The target was sorting nexin-3 from Nosema.

Target sequence: MNILLETSISKTFCKNNKYTLYEIVCITNLPTKKNCFFKVHKRYSDFYVLHGKIKMHLKNLPPFPKKKYFKMDYSTITERMIMFDGYLRYLCHMVISNNITDECKALITSFLNIDSISLDK

Starting minibinder sequence: MSRRERIEKLLKEYFEKNKNYVKLDLILMSGEKKNSKYKKEYDKTEKELEKIIKKLVKIIKEEQ

All structures here were modeled rather than measured, so every effect on binding is a prediction.

## Y to L at position 14

Substituting L for Y at binder position 14 gave an expected weaker binder. Y14, in the first helix, had only grazed the target's strand residues S8 and V25, yet the mutant could not be placed reliably on the target. Such light contacts did not explain the loss.

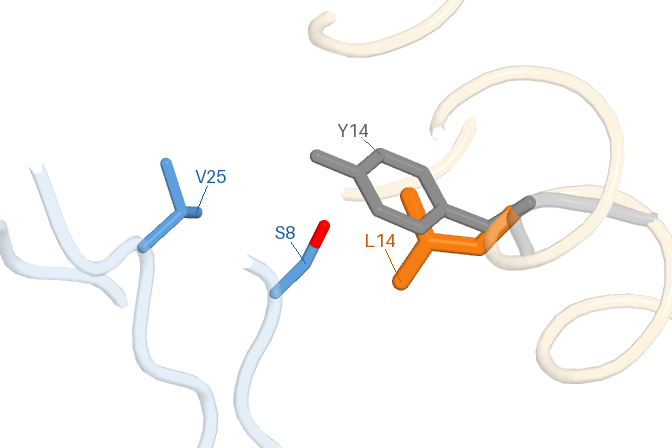
Y to L at position 14 beside target S8 and V25, with the old side chain gray, the new one orange and target residues blue. Throughout, dashed lines are the polar contacts of just the one model drawn; some don't hold up in repeat predictions, and the text doesn't count them.

## L to E at position 11

With L changed to E at position 11, the mutant was expected to bind more weakly. L11, in the first helix, had rested against target E6 and I27, and the mutant's pose was uncertain. A carboxylate was probably ill suited to lie between an acidic and a hydrophobic neighbor.

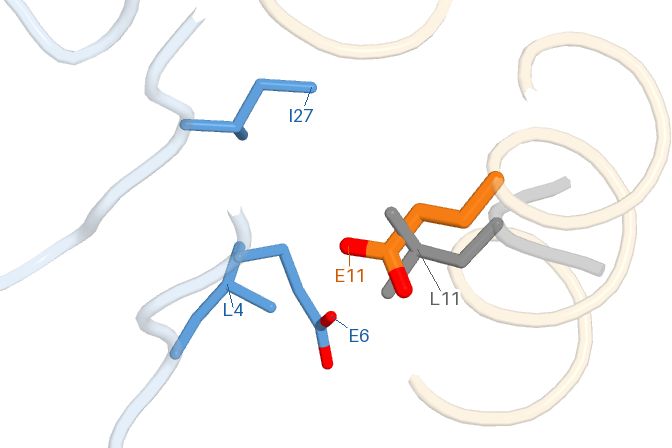
L to E at position 11, with target L4, E6 and I27.

## Y to M at position 14

Changing Y to M at position 14 left expected binding about the same. M14 lay against target I27, and binder E46 gained a salt bridge to target K11, while binder F15 lost contact with S8. These shifts may have canceled out, and the starting sequence remained the working design.

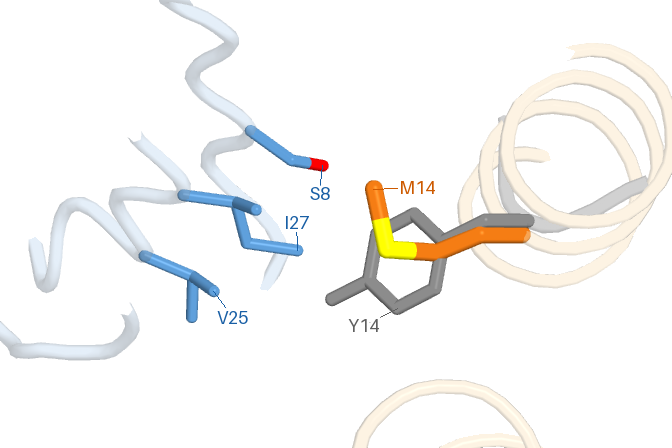
Y to M at position 14, with target S8, V25 and I27.

## V to Y at position 22

A weaker binder was expected from V to Y at position 22. V22, in the first helix, had packed against M81 on a target helix. No dependable pose emerged for the mutant, possibly because the rigid ring was too bulky for this site.

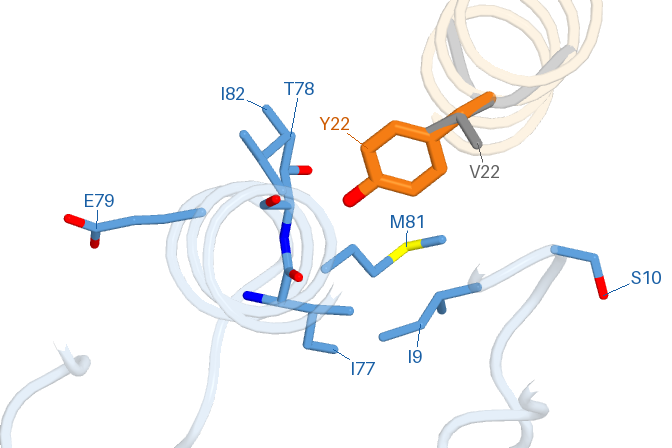
V to Y at position 22, laid onto the earlier design's pose, with target residues including S10, T78 and M81.

## L to F at position 11

The mutant carrying L to F at position 11 was expected to be a weaker binder. The leucine's fit against target E6 and I27 gave way to an uncertain pose. Since F is also hydrophobic, size and shape apparently mattered here too.

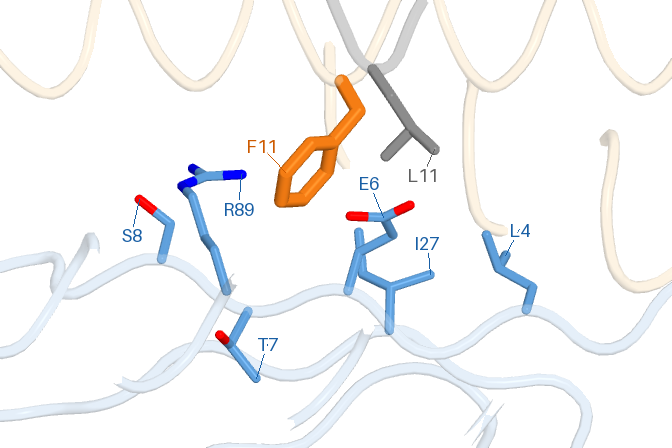
L to F at position 11, with target residues including L4, E6 and I27.

## E to R at position 63

Substituting R for E at position 63 made little difference to expected binding. E63, at the end of the second helix, had touched target M1, whereas R63 made no lasting contact. That peripheral interaction seemed dispensable.

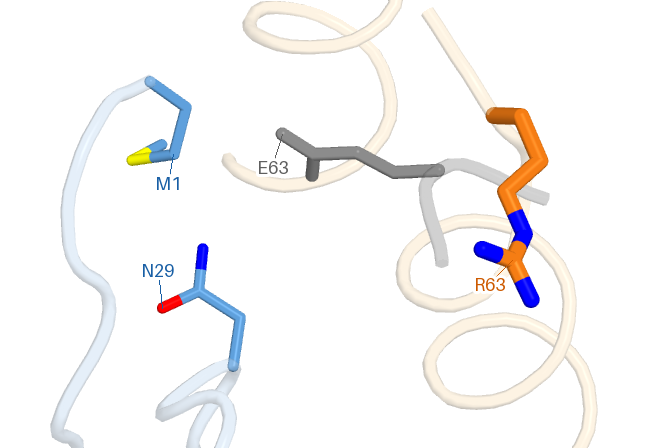
E to R at position 63, with target M1 and N29.

## F to M at position 15

F to M at position 15 yielded an expected weaker binder. The F15 ring, on the first helix, had covered target E6, S8 and R89, but M15 only brushed E6. The methionine apparently surrendered that packing without supplying another interaction.

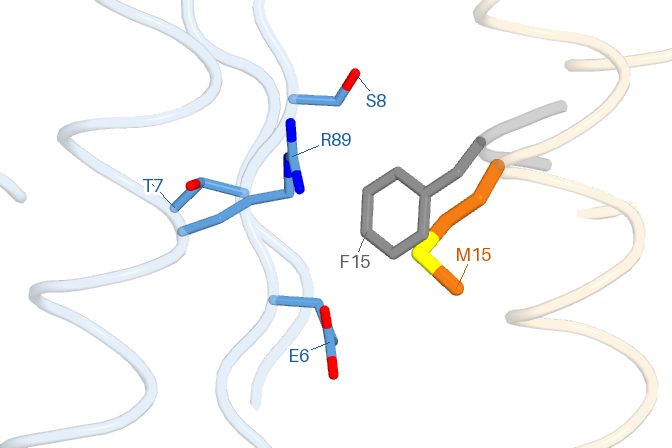
F to M at position 15, with target E6, T7, S8 and R89.

## Y to V at position 14

With Y changed to V at position 14, a far weaker binder was expected. The tyrosine's faint contacts with target S8 and V25 were small things to lose, but the whole pose became uncertain. Valine's short reach and low helix propensity may both have contributed.

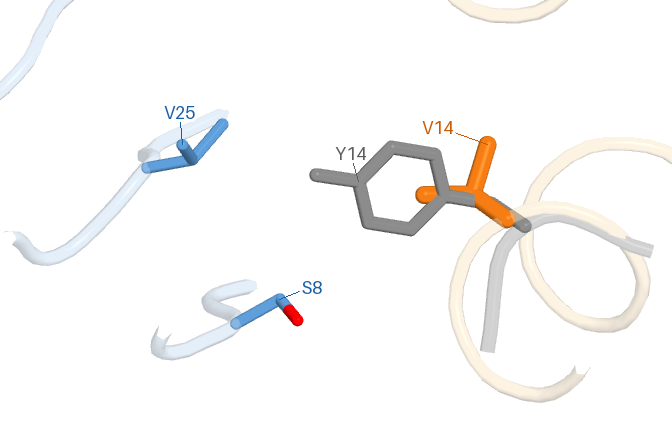
Y to V at position 14, laid onto the earlier design's pose, with target S8 and V25.

## F to R at position 15

The substitution of R for F at position 15 was expected to make a far stronger binder. In place of the ring's packing against target E6, S8 and R89, R15 formed a salt bridge with E6. This charge pairing, unavailable to F or M, probably outweighed both the lost packing and a lost hydrogen bond from binder N18 to S8. The mutant became the working design.

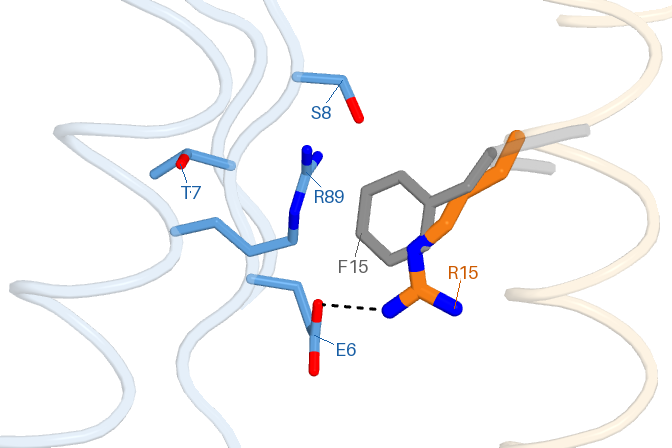
F to R at position 15, with target E6, T7, S8 and R89.

## D to E at position 25

Changing D to E at position 25 weakened expected binding. D25, in the first helix, had touched target K11 and hydrogen-bonded to the side chain and backbone of T12. E25 merely skimmed S10, K11, T12 and M81. Binder V22 and L26 also lost contact with M81, and M29 lost a backbone hydrogen bond to target Y74. The longer acid seemed to forfeit the bonds without packing well instead.

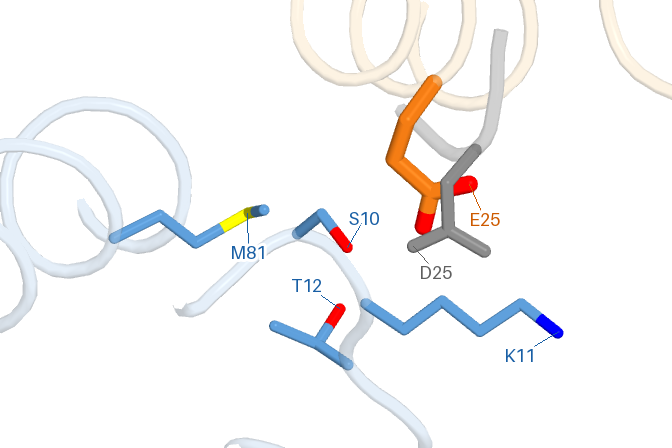
D to E at position 25, with target S10, K11, T12 and M81.

## I to V at position 60

A far weaker binder was expected after I to V at position 60. I60, in the second helix, had contacted target L4, N29 and C36, whereas V60 no longer reached L4. New packing of binder Y14 against S8 and L56 against I27 did not compensate, suggesting that filling the space beside L4 was important.

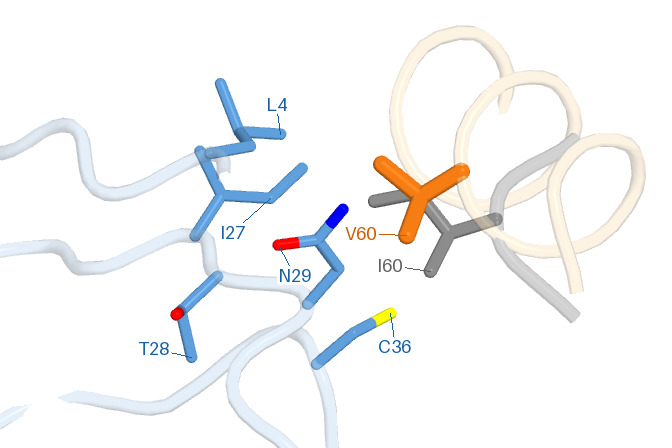
I to V at position 60, with target residues including L4, N29 and C36.

## M to Q at position 29

The mutant with M to Q at position 29 was expected to bind about as well as the working design. M29, in the first helix, had packed against target T12, Y74 and I77, with a backbone hydrogen bond to Y74. Q29 instead hydrogen-bonded to the side chain and backbone of T12, while binder D25 lost its bond to that side chain. The exchange appeared even and was not kept.

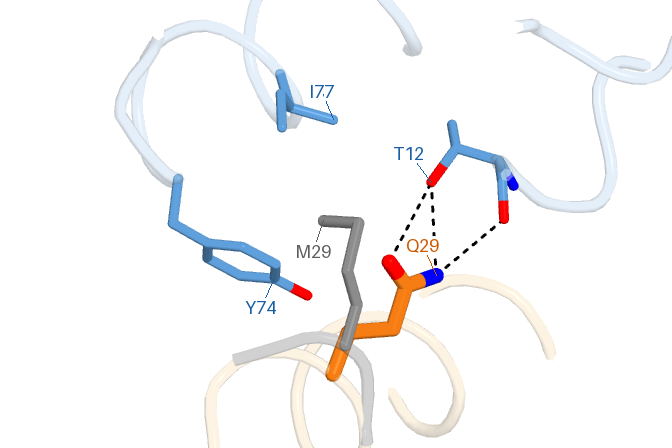
M to Q at position 29, with target T12, Y74 and I77.

## E to Y at position 46

E to Y at position 46 produced an expected weaker binder. E46, in the second helix, had lain just within reach of target K11, while Y46 glanced off K39. Neither contact was substantial, but removing a negative charge near these lysines may have been costly.

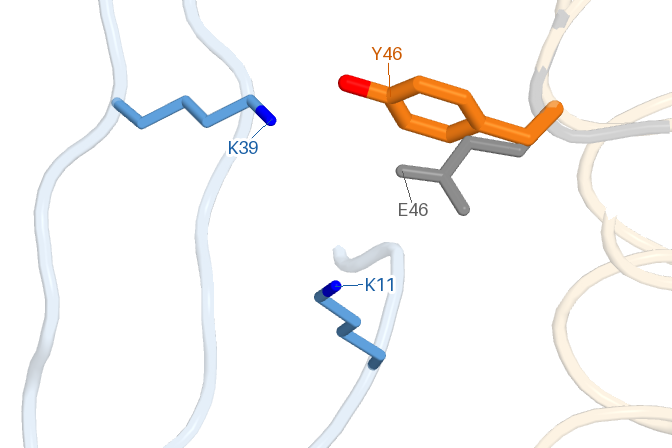
E to Y at position 46, with target K11 and K39.

## D to F at position 25

With D changed to F at position 25, the mutant was expected to be a stronger binder. F25 gave up the hydrogen bonds to target T12 but packed against K11, T12 and M81. Binder L26 left M81 for target Y74, gaining a backbone hydrogen bond to it as M29 lost one. Unlike glutamate, the ring probably buried enough nonpolar surface to repay the lost bonds. This mutant, which retained R15, became the working design.

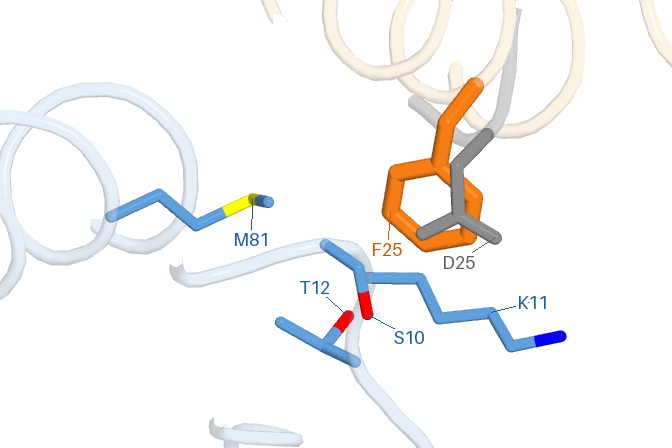
D to F at position 25, with target S10, K11, T12 and M81.

## Y to W at position 14

Expected binding was essentially unchanged by Y to W at position 14. W14 packed against target E6, S8 and I27, more extensively than tyrosine had, and binder N18 regained its hydrogen bond to S8. However, binder I7 lost target L4, and L11 shifted from E6 to L4. The larger ring seemed to redistribute contacts without net benefit, and Y14 was retained.

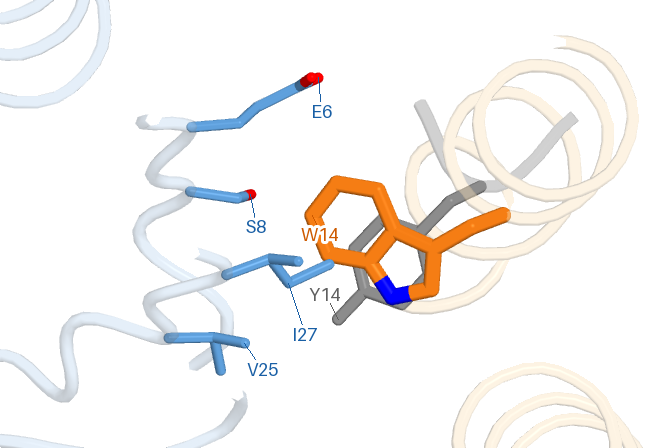
Y to W at position 14, with target E6, S8, V25 and I27.

## V to Q at position 22

V to Q at position 22 gave an expected binder of similar strength. Q22 preserved the packing against target S10 and M81 and added hydrogen bonds to D85 and the I9 backbone. Binder Y14 and L11 gained contacts too, but N18 lost its bond to I9 and I53 lost target I27. Gains and losses apparently balanced, and V22 stayed.

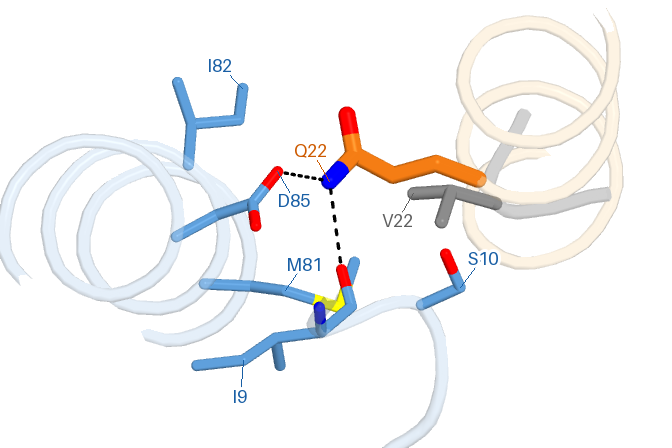
V to Q at position 22, with target residues including I9, S10, M81 and D85.

## E to Q at position 8

Substituting Q for E at position 8 left the mutant an equivalent binder by prediction. Neither side chain at this first-helix position engaged the target consistently, which plausibly explained the indifference. The working design was unchanged.

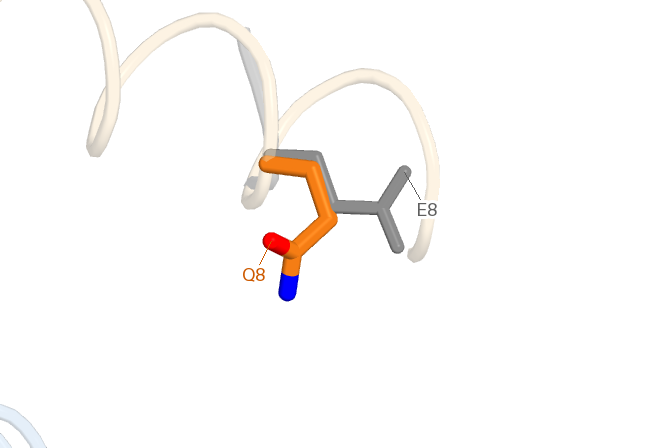
E to Q at position 8, with no target residue close enough to be drawn.

## The final design and the target's preferences

The best design combined F to R at position 15 with D to F at position 25. It had a confidently modeled interface and was expected to be a far stronger binder than the start.

Final sequence: MSRRERIEKLLKEYREKNKNYVKLFLILMSGEKKNSKYKKEYDKTEKELEKIIKKLVKIIKEEQ

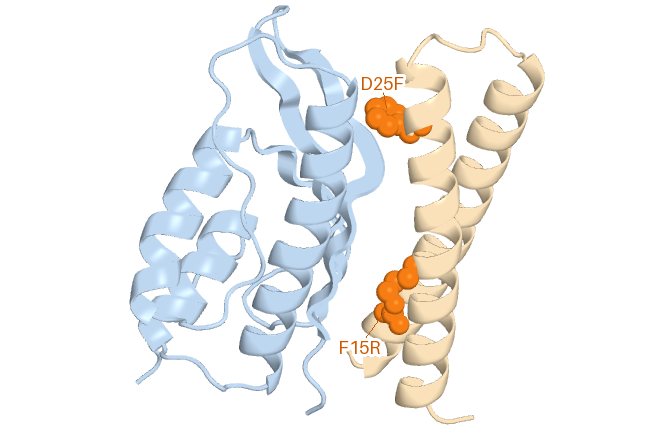
The final complex, with the target pale blue, the binder pale orange and the side chains differing from the start as orange spheres.

The predictions favored arginine at binder position 15, paired with target E6 despite the nearby positive charge of R89, and phenylalanine at 25, against target K11, T12 and M81. They also favored keeping leucine at 11, isoleucine at 60 to reach target L4, and glutamate at 46, which finally formed a salt bridge with target K11. Position 14 accepted long or aromatic side chains (Y, M or W), 22 accepted V or Q, and 29 accepted M or Q, while 8 and 63 seemed to matter little. Binder I7, N18, Y21, L26, S30, I53 and V57 completed the modeled interface but were never varied.

The predictions argued against E or F at 11, L or especially V at 14, M at 15, Y at 22 or 46, E at 25, and shortening I60 to V. Additional contacts alone were no guide, as those gained at one position were often offset at another.